User: What surface of the target does this antibody Fv cover?

The target, an Agenet domain-containing protein from Actinomycetes: MGNVVWLRPPEEEGPAPGRACLVHSEDEWWEGTVVWEEARRADGLWWGTVTYRKGGWVLTEVHSQHDLRAR

The starting design: VH: QVQLVQSGAEVKKPGASVKVSCKASGYTFTDYLINWVRQATGQGLEWMGWMQIKYSAKGYAQKFQGRVTMTRNTSISTAYMELSSLRSEDTAVYYCARNGQDSPRTIRWDMDVWGQGTTVTVSS VL: QSVLTQPPSVSAAPGQKVTISCSGSSSNIGSVQVYWYQQLPGTAPKLLIYSNNKRASGIPDRFSGSKSGTSATLGITGLQTGDEADYYCGTVEIGTINYWVFGGGTKLTVL

Computed backbone of the complex, before any changes:
Amino acid sequence: MGNVVWLRPPEEEGPAPGRACLVHSEDEWWEGTVVWEEARRADGLWWGTVTYRKGGWVLTEVHSQHDLRAR
Amino acid sequence: QVQLVQSGAEVKKPGASVKVSCKASGYTFTDYLINWVRQATGQGLEWMGWMQIKYSAKGYAQKFQGRVTMTRNTSISTAYMELSSLRSEDTAVYYCARNGQDSPRTIRWDMDVWGQGTTVTVSS
Amino acid sequence: QSVLTQPPSVSAAPGQKVTISCSGSSSNIGSVQVYWYQQLPGTAPKLLIYSNNKRASGIPDRFSGSKSGTSATLGITGLQTGDEADYYCGTVEIGTINYWVFGGGTKLTVL
Repeated sequence: MGNVVWLRPPEEEGPAPGRACLVHSEDEWWEGTVVWEEARRADGLWWGTVTYRKGGWVLTEVHSQHDLRAR
Repeated sequence: QVQLVQSGAEVKKPGASVKVSCKASGYTFTDYLINWVRQATGQGLEWMGWMQIKYSAKGYAQKFQGRVTMTRNTSISTAYMELSSLRSEDTAVYYCARNGQDSPRTIRWDMDVWGQGTTVTVSS
Repeated sequence: QSVLTQPPSVSAAPGQKVTISCSGSSSNIGSVQVYWYQQLPGTAPKLLIYSNNKRASGIPDRFSGSKSGTSATLGITGLQTGDEADYYCGTVEIGTINYWVFGGGTKLTVL
């Protein structure tokens, strides 16, 4: 199993380009790109808007950092 | 009725900045994304970027990175796009547009409601 | 030099049918849903078709969309003079950074 590395949002003053990630959705991990929200939510977590490809479709969903891994 | 109403026309000199506003009504402003798109006279549509309103996630087109800033004031349901270091080729109509969505977590890219446009003229 | 290629213009008589093509690549149309917009003269764009073939609210069924491979097509039947407009396809370019792209636009003339 190797180490699982959380994808952490980068520190910066302005909007960043999307970041490569793996997103957990529908019991599978998909290759995607995340755009992080500007700050942690009240639950203490970073959330982001994630775009990933599933077959002939591109899905855009909102996910917490717990659904995201580095790739 | 869902509506986006933009600020009035602007005339600017090269090197200045412009800030266009986009006031939303008829829906929950914080639940949607706002895109900014521009169109020079007689030209096609050019996407500038998007902003998730509630939590301020943003993406700018590479061409505008470093010159564009997208912000909002949720208390007055208004989005803003500021473009700095203006040049004559920035003369265009600037639109805001809302993305559609299928559920609270699922976002479409379909830009389903557009503002009326704001003409920005950059001339010396 | 749009990533998405559309014919610059098409024309047809009232009552006829026209199609407008949008040609892309595997990193956009080949992987991602396609959207169509109508821009009447002097107005903001209006969404016609989303998710390849679904009509936006209030759009009559004489407007249709389809996609095959890396190309998409907007179909308009029963042409009316009020359909004279510019039509744009749009989608997301998929890569390390994803971003929205529009086609160059097609001017429809109804003669």

Advisor: It covers neighboring strands and their adjoining loops, a surface that mixes threonines with hydrophobic and charged side chains. All structures and binding outcomes here are computational estimates, and none has been measured.

H: and L: mark the binder's heavy and light chains, and target residues have no prefix. Numbering is sequential along each chain. Each step is compared with the reference, the best design so far.

User: Does the H:I107V variant show enhanced affinity over the start?

Advisor: No, predicted affinity is comparable. In CDR-H3, H:Val107 rests against Thr60, and their backbones share a hydrogen bond. The start has no reliably modelled binding position to compare with, and it remains the reference.

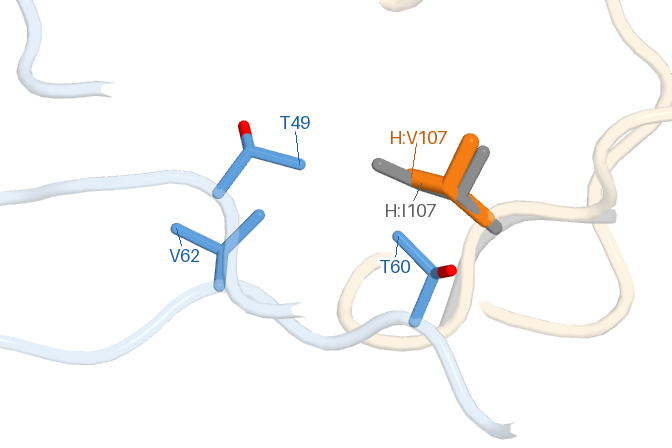
H:I107V beside Thr49, Thr60 and Val62, with the old side chain gray, the new one orange and target residues blue. Only one of the repeated predictions is pictured each time, with dashes for its possible hydrogen bonds; the text goes by what most predictions agree on, which may be fewer bonds.

User: Is the effect of H:Q52K positive, negative or null?

Advisor: Negative, by prediction. The substitution adds a positive charge to CDR-H2, but neither version is placed with confidence, so contacts cannot explain the drop. H:Gln52 stays.

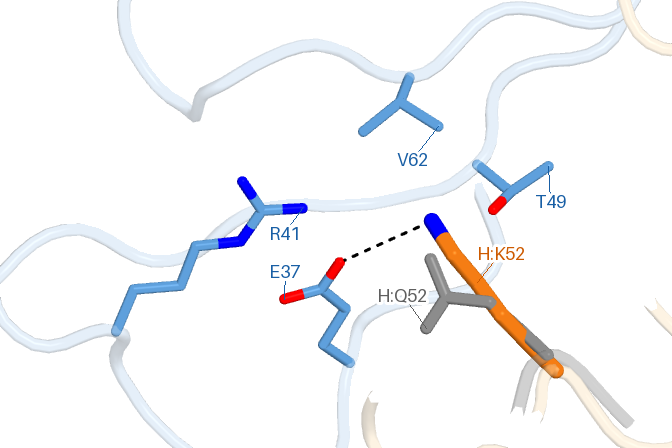
H:Q52K with Glu37, Arg41, Thr49 and Val62.

User: Would the L:V32S variant bind less well?

Advisor: No, it is predicted to bind better and becomes the reference. The complex now has a credible arrangement, with L:Ser32 of CDR-L1 just grazing Val58. A smaller, polar residue may fit more easily, though so faint a contact explains little.

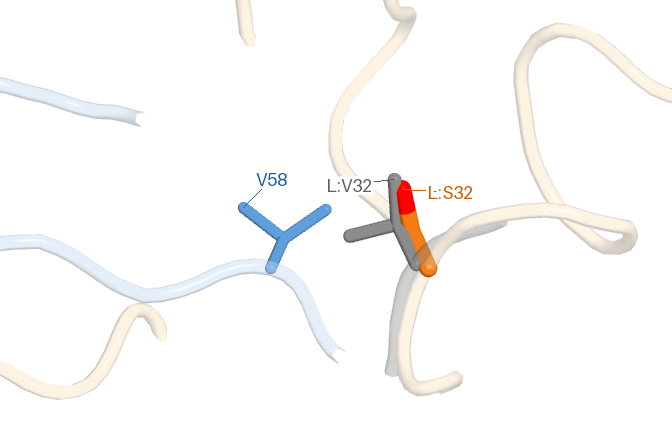
L:V32S next to Val58.

User: Does the binder do better with H:Y55I?

Advisor: No, predicted binding is far worse, so the tyrosine stays. In CDR-H2, H:Tyr55 lies against Glu37 and Arg41 and shares a backbone hydrogen bond with Glu38. The isoleucine variant cannot be placed reliably, perhaps because a branched side chain is a poor replacement for a flat ring.

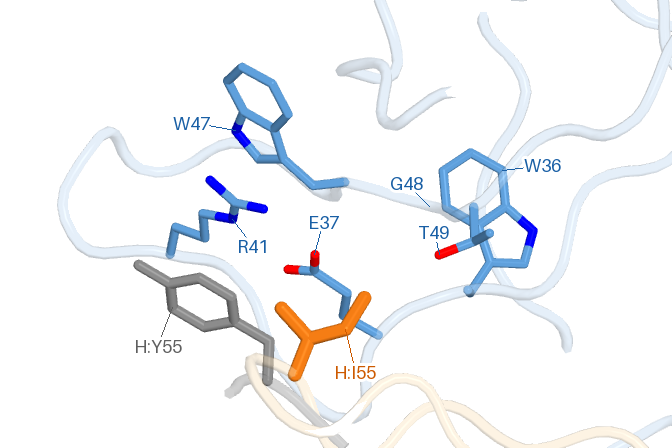
H:Y55I laid onto the reference pose, near Glu37, Arg41 and Trp47.

User: Does L:I97W cost us anything in binding?

Advisor: No, predicted binding holds. In CDR-L3, L:Ile97 only brushes Pro17, whereas tryptophan sits against it, and L:Asn98 gains contact with Thr51. The added contact brings no clear advantage, so the reference stands.

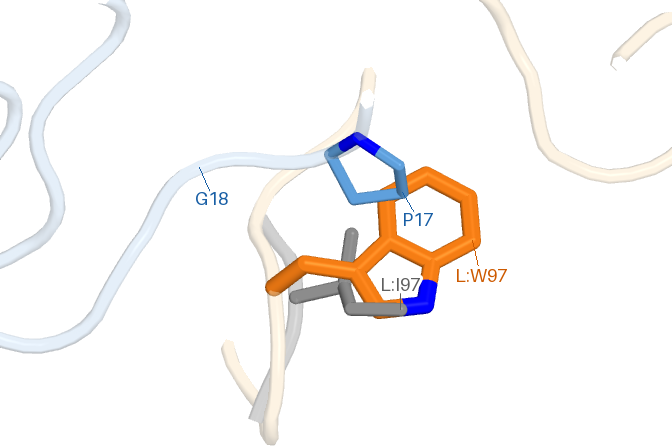
L:I97W beside Pro17 and Gly18.

User: Does H:S56P enhance affinity?

Advisor: Yes, predicted affinity is enhanced, and proline is carried forward. H:Ser56 touches and hydrogen-bonds to Glu38; proline keeps the contact and bonds backbone to backbone. H:Gln52 gains a hydrogen bond to Thr49 and H:Lys58 meets Glu38, while H:Tyr55 and H:Arg105 lose their bonds to the backbones of Glu38 and Val62. Proline may stiffen CDR-H2 in a useful shape.

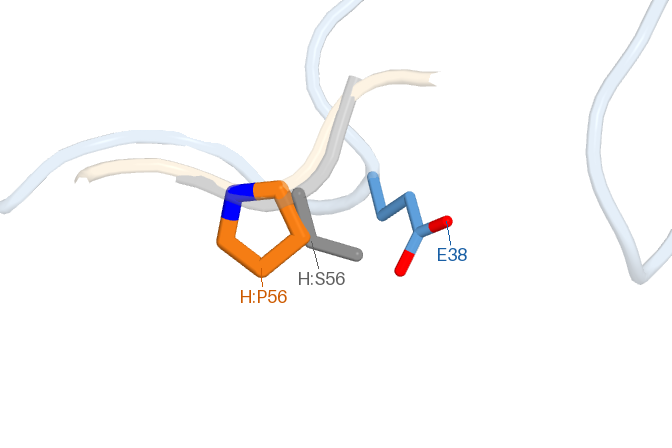
H:S56P next to Glu38.

User: Is the effect of L:I94T positive, negative or null?

Advisor: Null, as modelled. Both side chains lean on Arg53 from CDR-L3, suggesting that either branched residue serves. L:Asn98 gains a hydrogen bond to the Thr51 backbone without evident benefit, and isoleucine stays.

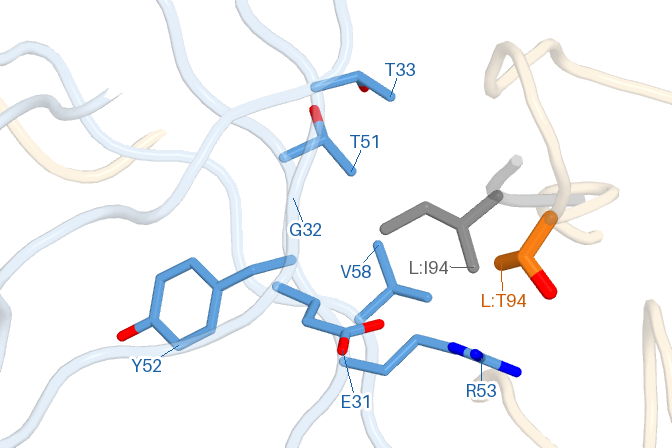
L:I94T among Thr33, Thr51, Tyr52, Arg53 and Val58.

User: Would the H:Y55D variant bind less well?

Advisor: Yes, far less well by prediction, and it is set aside. Tyrosine's packing against Glu37 and Arg41 gives way to a complex with no dependable arrangement. Aspartate, like isoleucine, lacks the ring, and its charge may also repel Glu37.

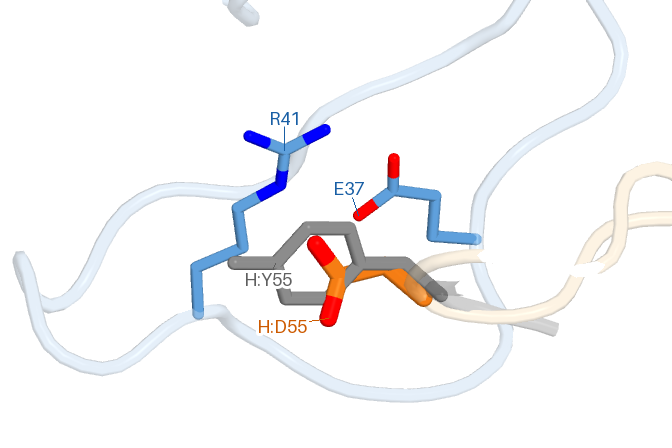
H:Y55D overlaid on the reference pose, with Glu37 and Arg41.

User: Is binding better with L:Q33V?

Advisor: No, it is predicted to be far worse. L:Gln33 in CDR-L1 lies against Trp57 and hydrogen-bonds to the Val58 backbone, while the valine variant's placement is uncertain. Valine probably lacks both the reach and the polar tip needed here, and glutamine stays.

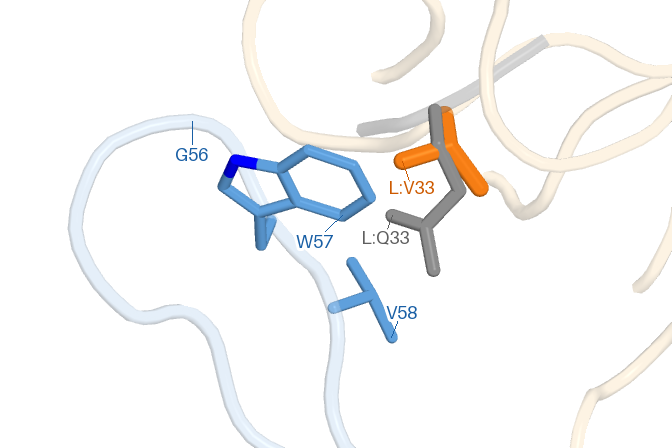
L:Q33V laid onto the reference pose, beside Gly56, Trp57 and Val58.

User: Does H:W109L cost us anything?

Advisor: Yes, predicted binding falls, so the reference is unchanged. H:Trp109 in CDR-H3 hydrogen-bonds to Thr60, whereas leucine touches Val58 instead. The L:Thr96 backbone gains a bond to Thr33, and H:Lys58 loses its packing against Glu38. The missing bond to Thr60 is a plausible cause.

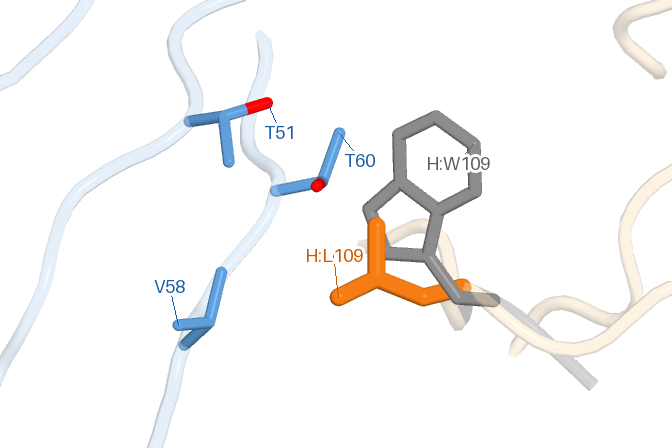
H:W109L with Thr51, Val58 and Thr60.

User: Does the H:W109H variant show enhanced affinity?

Advisor: Yes, computed affinity rises, making this the reference. Histidine keeps the Thr60 hydrogen bond and adds contact with Val58. H:Arg105 regains its bond to the Val62 backbone, though H:Lys58 loses packing against Glu38. A smaller ring that can still hydrogen-bond seems to suit this strand.

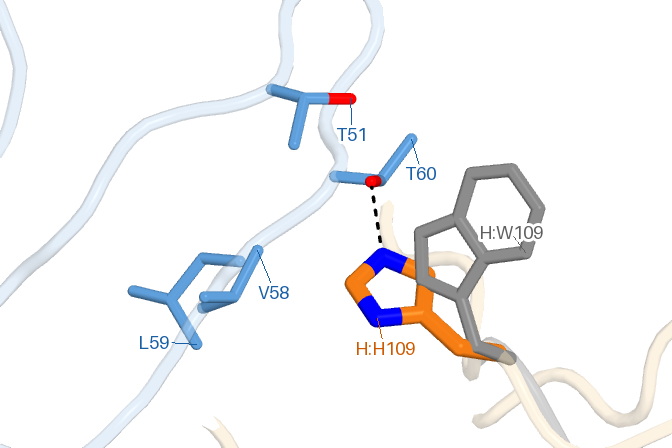
H:W109H with Thr51, Val58, Leu59 and Thr60.

User: Is the effect of L:N98A positive, negative or null?

Advisor: Positive in the predictions, and alanine is kept. It gives up asparagine's hydrogen bond to Thr33 but still touches Thr51. H:His109 now reaches Leu59, L:Ile94 meets Thr33 and the L:Ser27 backbone bonds to Arg53, while L:Ile97 leaves Pro17. The small side chain may let the surrounding loops settle closer.

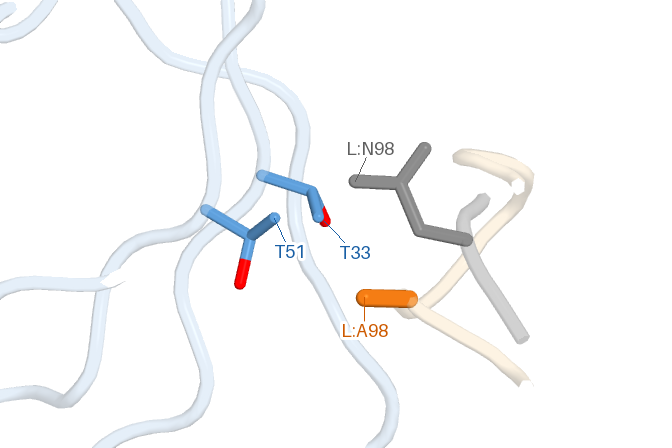
L:N98A beside Thr33 and Thr51.

User: Would the H:K58R variant bind less well?

Advisor: No, it is expected to bind about as well. Both residues touch Pro15 and form a salt bridge with Glu38, although packing against Glu38 is lost here and at H:Pro56. The shared positive charge may be what counts. Lysine stays.

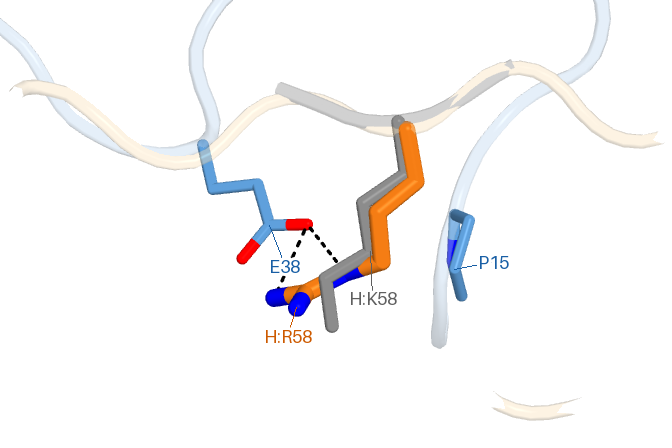
H:K58R with Pro15 and Glu38.

User: Does the binder do better with L:A98T?

Advisor: No, predicted binding is worse, so alanine remains. Threonine keeps the Thr51 contact and adds a hydrogen bond to it, but L:Ser32 parts from Val58, L:Ile94 from Thr33 and L:Thr96 from Gly18. Extra bulk appears to cost more than the bond repays.

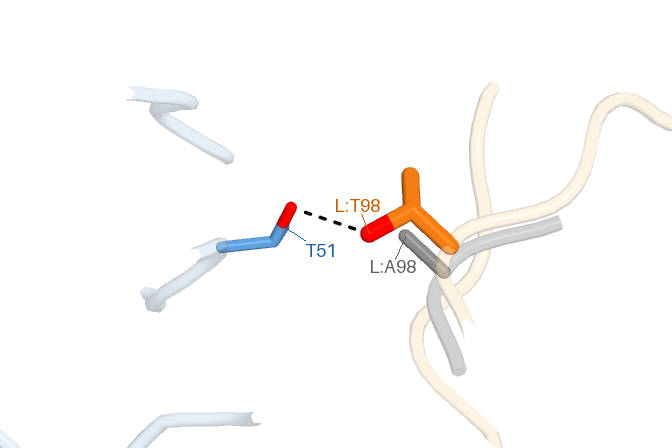
L:A98T next to Thr51.

User: Does H:Y55F cost any binding?

Advisor: No cost is predicted. Phenylalanine rests against Glu37 and Arg41 just as tyrosine does, suggesting that the ring matters and the hydroxyl is dispensable. The reference keeps tyrosine.

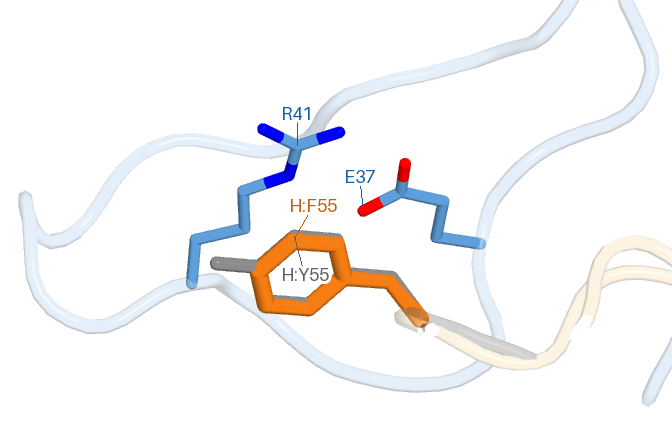
H:Y55F beside Glu37 and Arg41.

User: Does L:S31N enhance affinity?

Advisor: No, modelled affinity is comparable, and serine stays. L:Ser31 in CDR-L1 touches and hydrogen-bonds to Arg53; asparagine does both too, bonding through its backbone. L:Ser32 gains a backbone bond with Gly56 while L:Ile94 loses contact with Arg53, possibly an even trade.

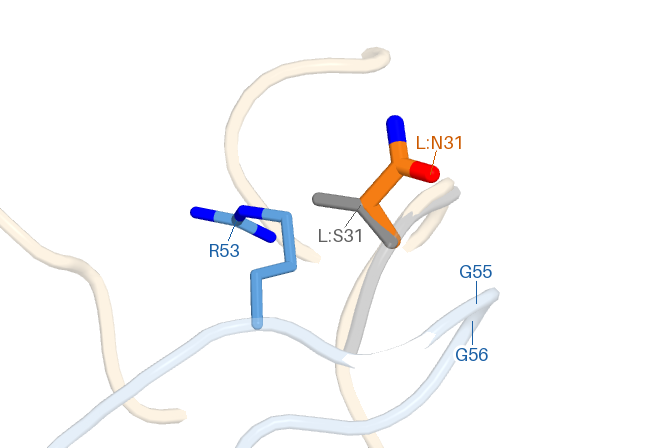
L:S31N with Arg53, Gly55 and Gly56.

User: Would the L:Q33M variant bind less well?

Advisor: Yes, less well by prediction, so glutamine is retained. Methionine preserves the Trp57 contact but cannot donate the hydrogen bond to the Val58 backbone. H:His109 also loses packing against Thr60, and L:Ser51 against Trp57. Together with valine's result, this suggests that both length and the amide matter.

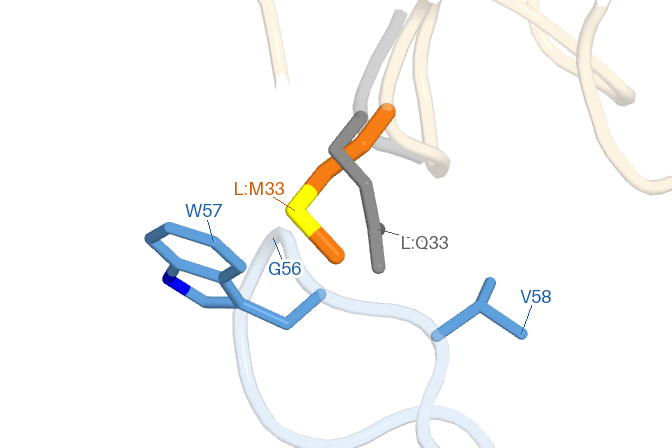
L:Q33M beside Gly56, Trp57 and Val58.

User: Which design comes out best overall?

Advisor: The one carrying L:V32S, H:S56P, H:W109H and L:N98A, which is predicted to bind far better than the start.

Its sequence: VH: QVQLVQSGAEVKKPGASVKVSCKASGYTFTDYLINWVRQATGQGLEWMGWMQIKYPAKGYAQKFQGRVTMTRNTSISTAYMELSSLRSEDTAVYYCARNGQDSPRTIRHDMDVWGQGTTVTVSS VL: QSVLTQPPSVSAAPGQKVTISCSGSSSNIGSSQVYWYQQLPGTAPKLLIYSNNKRASGIPDRFSGSKSGTSATLGITGLQTGDEADYYCGTVEIGTIAYWVFGGGTKLTVL

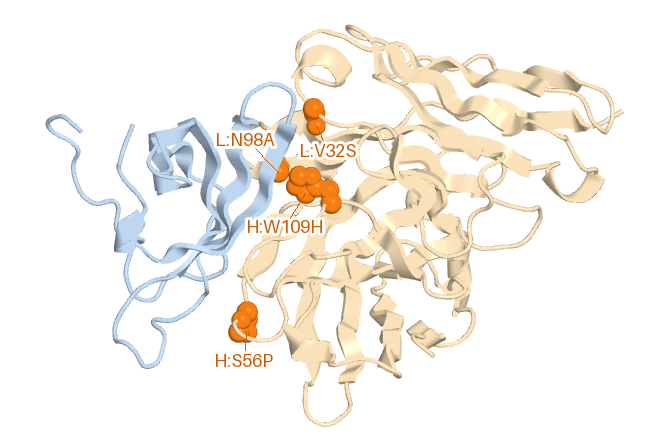
The whole final complex, with the target pale blue, the binder pale orange and side chains that differ from the start as orange spheres.

User: What does this target want from a binder?

Advisor: The predictions favor an aromatic ring at H:55 against Glu37 and Arg41, and a glutamine at L:33 that reaches both Trp57 and the Val58 backbone. At H:109 they favor histidine, which combines packing with a hydrogen bond to Thr60. They also prefer proline at H:56 and small residues at L:32 and L:98.

Around these, the modelled interface rests on backbone pairing of H:Arg105 and H:Ile107 with Val62 and Thr60, hydrogen bonds from H:Gln52 to Glu37 and Thr49, a positive charge at H:58 facing Glu38, and broad packing by L:Ile94.

They disfavor isoleucine or aspartate at H:55, lysine at H:52, nonpolar replacements at L:33 or H:109, and added bulk at L:98, even when it brings a new hydrogen bond.